The target is the bacterial antitoxin HicB.

Target sequence: MLTYKDYIAKISFDEDENIFHGEIINLRDVITFQGSSVDELKKAFVESVDDYLNFCKTRNEKPDTPLNGFVSLQIPLDTQKKLYNAAKLSGKEFDEWAVDTLQKQAVV

Starting nanobody, numbered sequentially along the chain: QVQLVESGGGLVQAEGSLRLSCLVSGDVQIGATMGWYRQAPGKQREFVARILSNGKTGYADSVRGRFTISKDNSKKTLYLQMGSLQPEDTAVYYCRLRSRDVYWGQGTQVTVSS

Here is the predicted structure of the unmutated complex.
Amino acid sequence: MLTYKDYIAKISFDEDENIFHGEIINLRDVITFQGSSVDELKKAFVESVDDYLNFCKTRNEKPDTPLNGFVSLQIPLDTQKKLYNAAKLSGKEFDEWAVDTLQKQAVV
Amino acid sequence: QVQLVESGGGLVQAEGSLRLSCLVSGDVQIGATMGWYRQAPGKQREFVARILSNGKTGYADSVRGRFTISKDNSKKTLYLQMGSLQPEDTAVYYCRLRSRDVYWGQGTQVTVSS
Repeated sequence: MLTYKDYIAKISFDEDENIFHGEIINLRDVITFQGSSVDELKKAFVESVDDYLNFCKTRNEKPDTPLNGFVSLQIPLDTQKKLYNAAKLSGKEFDEWAVDTLQKQAVV
Repeated sequence: QVQLVESGGGLVQAEGSLRLSCLVSGDVQIGATMGWYRQAPGKQREFVARILSNGKTGYADSVRGRFTISKDNSKKTLYLQMGSLQPEDTAVYYCRLRSRDVYWGQGTQVTVSS
């Protein structure tokens, strides 16, 4: 898998076009690229990510980020205080307590 | 969802010209490859021409020098200018778009009489 600026690409062979096809994975926006050689494909990958980021910037839109195990949450202050107190009472570091708690609540 | 609608096919005499169009509608697709394929009766569908997202083009040997692929992003339209047409160019011509998924048009008939 190719990685650039935390974006990850899956590569496949397009038999109809006889060319390599790349797709950025774990992303809601659809971003693809192509190349006829390894070097072309790697260049196209980097360019497609940079083009996407520039496109988002010029539109004042936050670029979609792939799932990588990190999240950032804006939490109301009263709730934040309660969460920190709960972790403290449990005797766990906040990050450990929060991950454990979220895992228990995650129902598909 | 993406929809592709071809137009511009018809009957033309040998050495004539036609211009095919493919109107793209639906969801925005970043970095898609577009192209034309054709299928004559009793034969496999074959590659004719493609245009990559960066504008690079490619052609089958049988049409190189006679056909020109182009696109107009503002009109969301793919074109195939076909010149010096011969009876062996007779086929149903299909528009193809590849992004995450592959999309095909319904096809437009081109018939070249001798």

The structures and outcomes described here are computed by a structural model and have not been checked by measurement.

What happens when the binder's CDR3 takes the substitution R100F?

Predicted affinity decreases, and the starting design remains the running best. Arg100 forms a salt bridge with the target's Glu23, packs against Glu23 and Val30, and hydrogen-bonds to the backbone of Leu27. With phenylalanine there, the model cannot place the binder reliably. The ring offers neither charge nor a hydrogen-bond donor, which probably suits this partly acidic spot poorly.

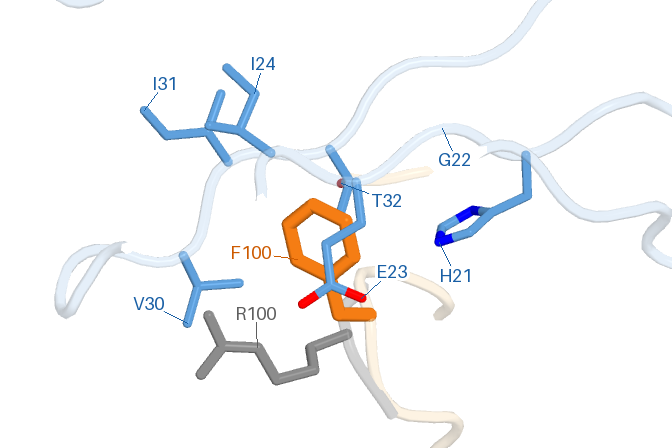
R100F overlaid on the earlier pose near the target's Glu23 and Val30, with the old side chain gray, the new one orange and target residues blue. Throughout, dashed lines are the polar contacts of just the one model drawn; a bond that most other predictions lack is treated as absent in the text.

How does A32V, in CDR1, compare with the running best?

Predicted affinity is essentially unchanged, so the candidate is set aside. The binder's Ala32 only grazes the target's Thr32 and Gln34, and the larger valine does the same. Nearby, the binder's Gln29 comes to rest against the target's Val30, to no evident benefit.

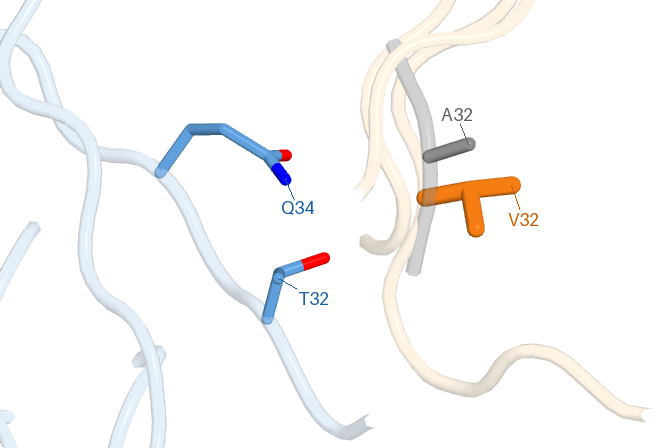
A32V beside the target's Thr32 and Gln34.

What does S99G do in CDR3?

It leaves predicted affinity about where it was and is not kept. The binder's Ser99 hydrogen-bonds to the target's His21 through its backbone, and glycine preserves that bond, so the serine side chain appears dispensable. The binder's Gln29 and Arg96 also pick up packing, on the target's Val30 and Asp16 respectively.

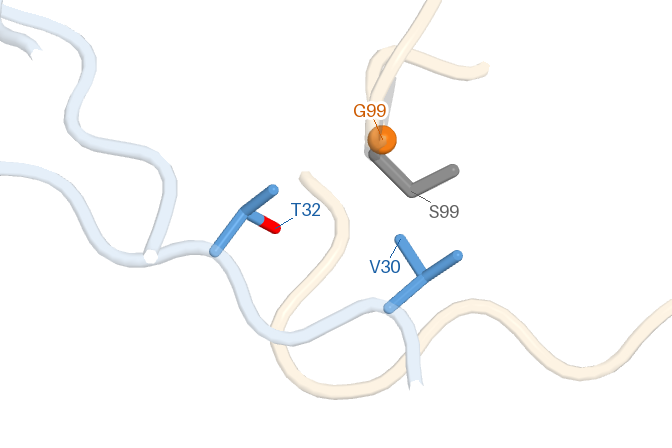
S99G with the target's Val30 and Thr32.

And R98Y, one position earlier in the same loop?

This candidate has lower predicted affinity and is dropped. The binder's Arg98 makes a salt bridge with the target's Asp14, and both packs against and hydrogen-bonds to His21. Tyrosine could in principle stack on a histidine, but it cannot pair charges with an aspartate, and no dependable pose emerges.

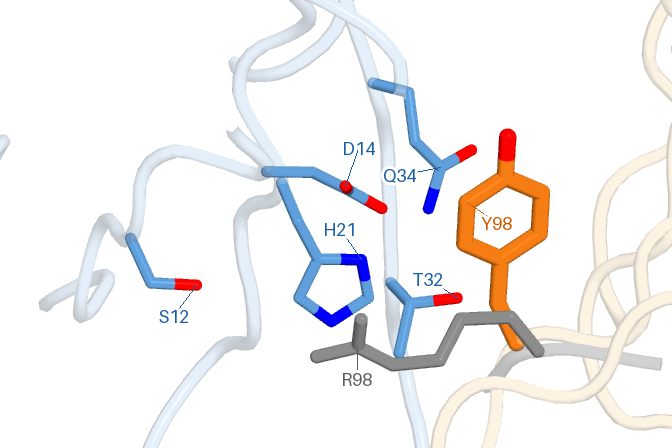
R98Y near the target's Asp14 and His21.

What about R98W?

Predicted affinity decreases here too, and the running best stands. Tryptophan replaces the arginine that engages the target's Asp14 and His21, and the binder's placement again becomes uncertain. Together, the two aromatic candidates suggest that this position needs arginine's charge, its slender flexibility, or both.

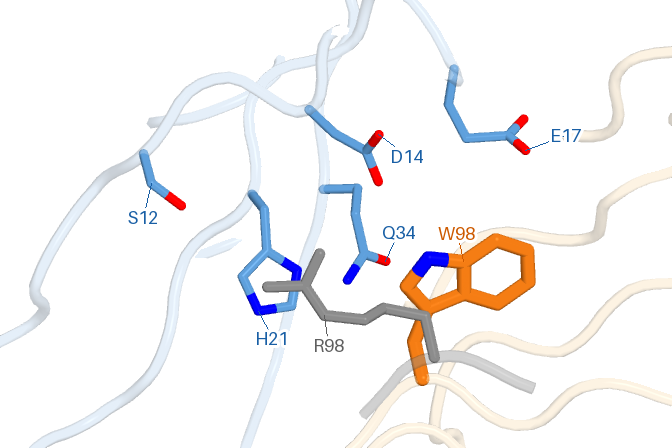
R98W near the target's Asp14, Glu17 and His21.

What comes of R50Y, in CDR2?

Predicted affinity increases, making this candidate the running best. Arg50 concentrates on the target's Glu17, with a salt bridge, packing and a hydrogen bond to its backbone. Tyr50 gives up the polar links and lies against both Glu17 and the hydrophobic Ile19. Elsewhere, the binder's framework residue Phe47 settles on Glu17 and Arg98 hydrogen-bonds to the target's Ser12, while Arg96 loses its salt bridge with Asp16. A positive charge seems unnecessary at position 50, perhaps because Arg96 already pairs with Glu17.

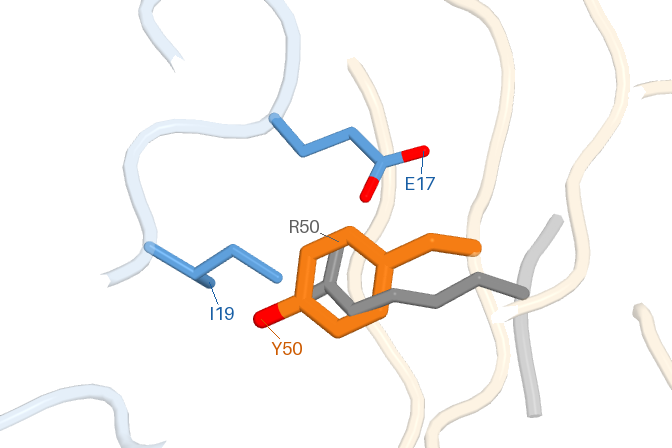
R50Y beside the target's Glu17 and Ile19.

How does L52P/R96Q/R100S fare across CDR2 and CDR3?

Predicted affinity falls sharply, and the R50Y design stays ahead. In that design, Leu52 packs on the target's Gln34, Arg96 forms salt bridges with Asp14 and Glu17, and Arg100 forms one with Glu23. The candidate has no trustworthy pose. Removing positive charges from an acidic interface is a plausible cause, but proline could also distort CDR2, and the effects cannot be separated.

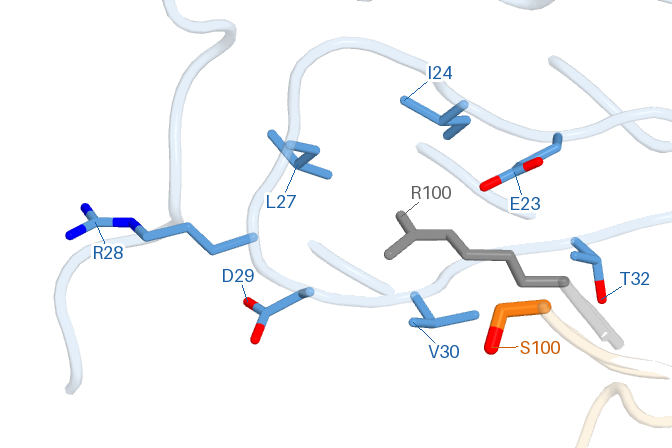
R100S overlaid on the earlier pose, near the target's Glu23, Leu27 and Val30.

Does I30V, in CDR1, make a difference?

Predicted affinity holds about steady, and the substitution is not adopted. The binder's Ile30 hydrogen-bonds to the target's Thr32 through its backbone, and valine does likewise. A main-chain bond can survive trimming of the side chain, which probably explains the tie.

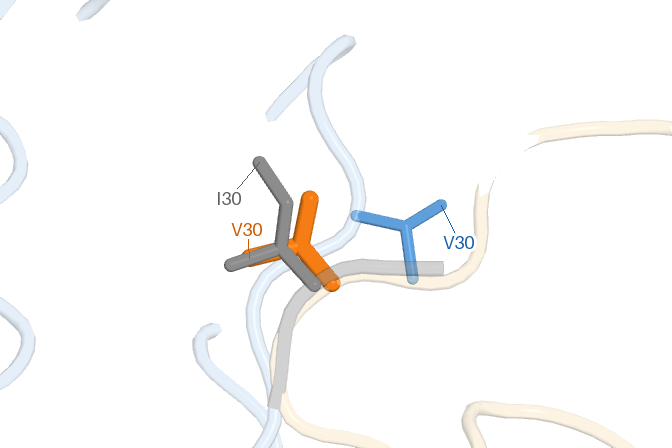
I30V beside the target's Val30.

What is the effect of G31S, next door?

The result is a large decrease in predicted affinity, so glycine stays. The backbone of the binder's Gly31 hydrogen-bonds to Thr32 and Gln34, on a strand of the target. With serine, the model finds no convincing arrangement of the complex. Glycine can approach closely and adopt backbone angles that other residues disfavor, so even a small side chain may crowd the strand or reshape the loop.

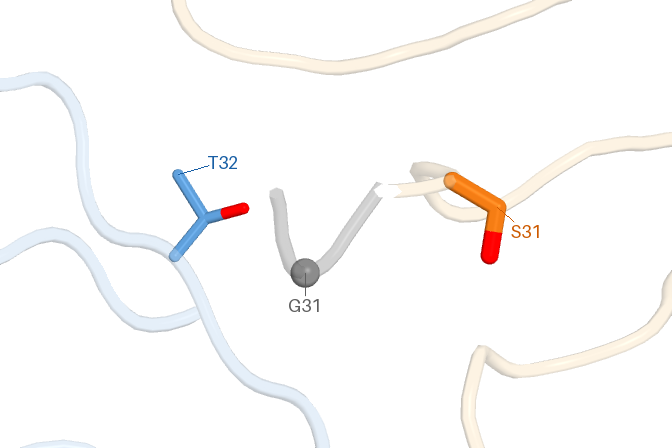
G31S overlaid on the earlier pose, beside the target's Thr32.

Returning to CDR2, what does Y50N do?

Predicted affinity is much the same, and Tyr50 is retained. Asparagine gives up tyrosine's packing on the target's Ile19, but stays against Glu17 and hydrogen-bonds to it. The binder's Tyr37 and Arg96 gain polar contacts with the target's Asp16, while Phe47 lets go of Glu17, Leu52 of Gln34 and Arg98 of Ser12. These trades appear to cancel, so position 50 does not seem to require a ring.

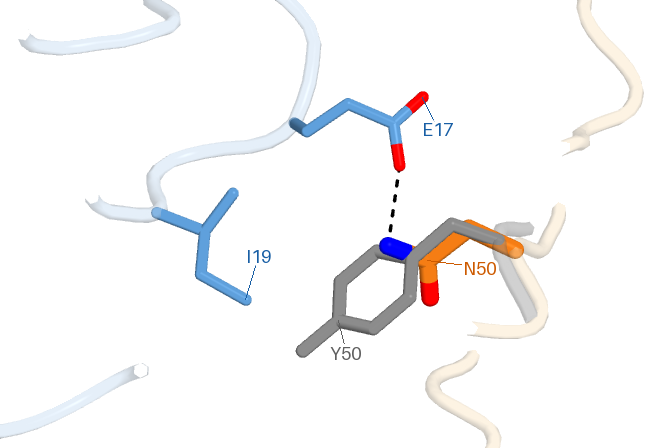
Y50N beside the target's Glu17 and Ile19.

What happens with T33P/Y50M/S53A, spanning CDR1 and CDR2?

Predicted affinity decreases steeply, and the candidate is discarded. In the running best, Thr33 and Ser53 each hydrogen-bond to the target's Gln34, while Tyr50 covers Glu17 and Ile19. All three replacements lack a hydroxyl, and proline also constrains the backbone. The pose becomes unreliable, possibly from a weakened hold on Gln34, though no single substitution can be blamed.

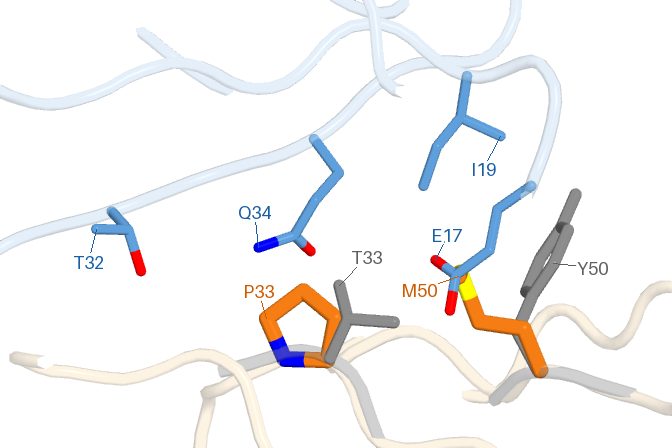
Y50M and T33P overlaid on the earlier pose, with the target's Glu17, Ile19, Thr32 and Gln34.

How do the tyrosines of K56Y/S99Y/R100Y, in CDR2 and CDR3, perform?

They bring a large drop in predicted affinity and are not carried forward. Beforehand, the binder's Lys56 pairs with Glu40 on a target helix, Ser99 bonds through its backbone to His21, and Arg100 pairs with Glu23. Afterward, the binder has no well-defined placement. Trading charges for neutral bulk may be the problem, in keeping with R100F, but each tyrosine's share is unknown.

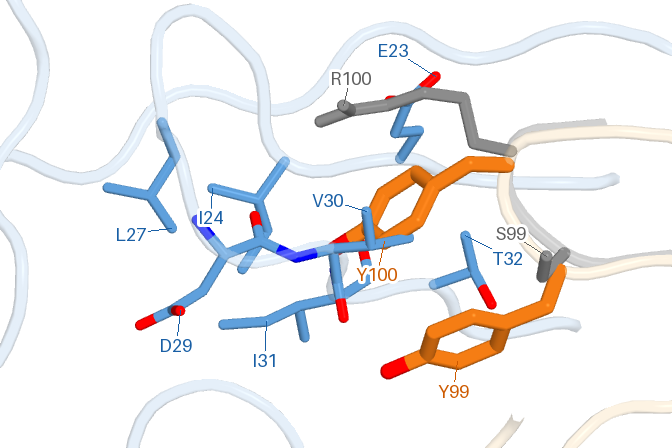
R100Y and S99Y overlaid on the earlier pose, near the target's Glu23, Val30 and Thr32.

What about I30P/G31I/L52I, in CDR1 and CDR2?

Predicted affinity is far lower, leaving the running best in place. The binder's Ile30 and Gly31 normally make backbone hydrogen bonds to the target's Thr32, with Gly31 also reaching Gln34, where Leu52 packs. The model cannot settle on a pose for this candidate. Proline has no backbone NH to donate, and isoleucine adds bulk where even serine is poorly tolerated. Losing Gly31 could be enough, although this combination cannot prove it.

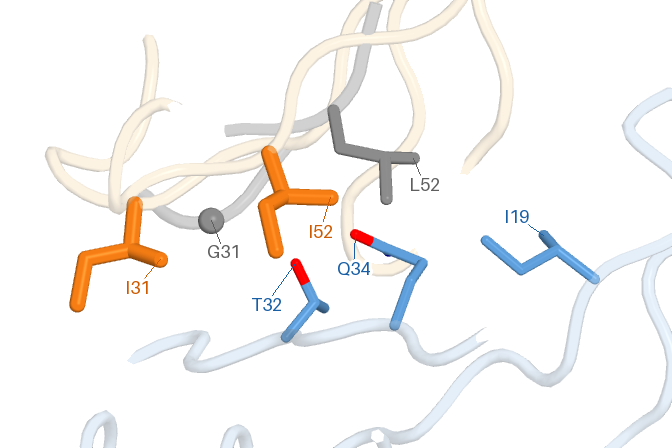
G31I and L52I near the target's Ile19, Thr32 and Gln34.

What does T33R do in CDR1?

Predicted affinity rises, and this candidate becomes the running best. Thr33 hydrogen-bonds to and packs against the target's Gln34. Arg33 keeps that packing, extends over Ile19, hydrogen-bonds to His21 and forms salt bridges with Asp14 and Glu17. Its long chain and charged tip seem well matched to a hydrophobic residue bordered by acids. The gain comes even though the binder's Ser53 and Arg98 lose their hydrogen bonds to Gln34 and Ser12, and Tyr37 shifts its packing from the target's Asp16 to Glu17.

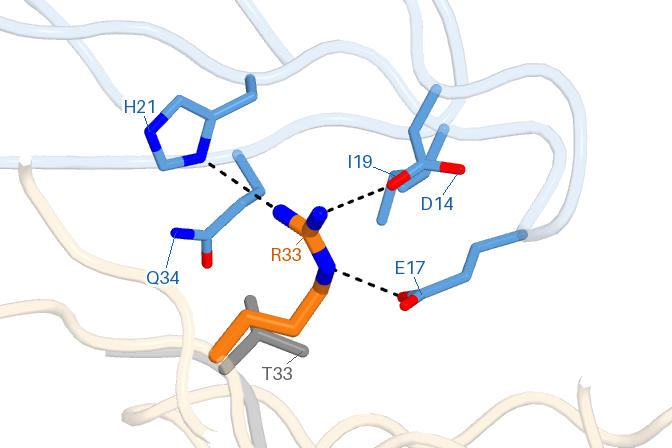
T33R among the target's Asp14, Glu17, Ile19, His21 and Gln34.

How does Q29P/I30R/Y50H, in CDR1 and CDR2, compare?

Predicted affinity increases, and all three substitutions join Arg33 in the running best. The binder's Gln29 has no consistent contact, whereas Pro29 rests on the target's Val30. Arg30 keeps the backbone pairing that Ile30 makes with the target's Thr32, and adds packing against Phe55 on a helix. His50 covers Glu17 and Ile19 as tyrosine does, while also hydrogen-bonding to Glu17.

Elsewhere, the binder's Ser53 regains its hold on the target's Gln34, while Leu52 leaves Ile19, and Ser99 and Arg100 lose their hydrogen bonds to His21 and Leu27. Broader packing may explain the improvement, but the credit belongs to the set.

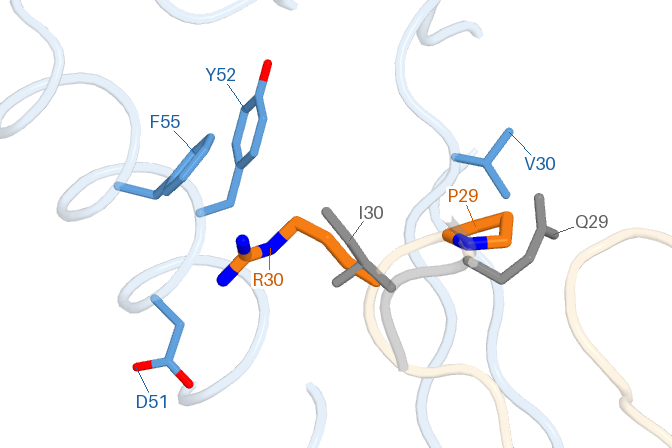
I30R and Q29P near the target's Val30, Asp51, Tyr52 and Phe55.

What follows from R30Q, in CDR1?

Predicted affinity barely moves, so Arg30 stays. Glutamine keeps the backbone pairing with the target's Thr32, and exchanges packing on Phe55 for packing on Ile31 and a hydrogen bond to the backbone of Ser48. Neither arginine's charge nor its contact with Phe55 therefore seems essential.

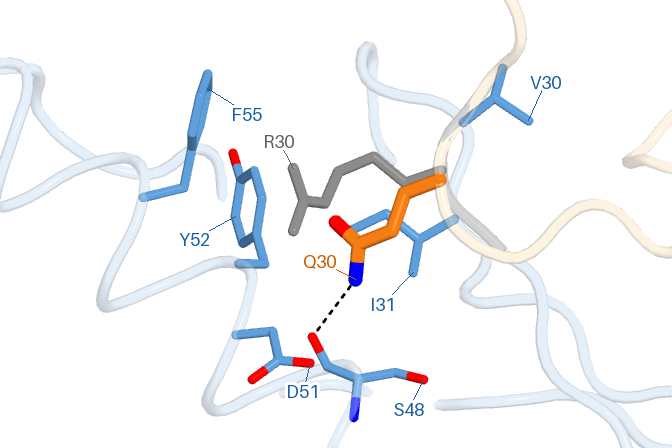
R30Q near the target's Ile31, Ser48 and Phe55.

Which design is best overall?

It carries Q29P/I30R/T33R/R50H relative to the start, with much higher predicted affinity and a confidently modelled interface.

Final sequence: QVQLVESGGGLVQAEGSLRLSCLVSGDVPRGARMGWYRQAPGKQREFVAHILSNGKTGYADSVRGRFTISKDNSKKTLYLQMGSLQPEDTAVYYCRLRSRDVYWGQGTQVTVSS

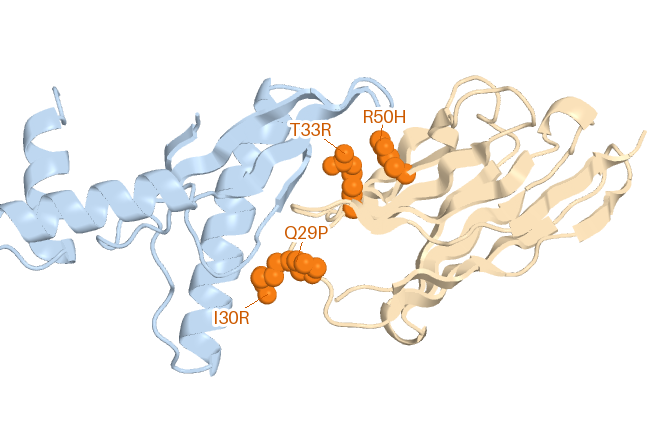
The whole final complex, with the target pale blue, the binder pale orange and side chains that differ from the start as orange spheres.

What does this target want from a binder?

The predictions favor positive charge facing the target's Asp14 and Glu17, supplied by the binder's Arg33 and Arg96, with Lys56 meeting Glu40. They also favor keeping Arg98 against His21 and Arg100 against Glu23 and Val30, although neither retains its salt bridge in the final model.

Along the target's Thr32 and Gln34, the preference is for close backbone contact from binder positions 30 and 31, supported by Leu52 and Ser53 at Gln34. Position 31 appears to need glycine, while position 30 accepts varied side chains. At position 50, tyrosine, asparagine and histidine all serve, suggesting a neutral side chain with a polar group that fits against Glu17. The best design also places Pro29 on the target's Val30, though its separate value is untested.

The predictions argue against adding a side chain at position 31, putting aromatic rings in place of Arg98 or Arg100, and removing several charged or hydrogen-bonding contacts at once.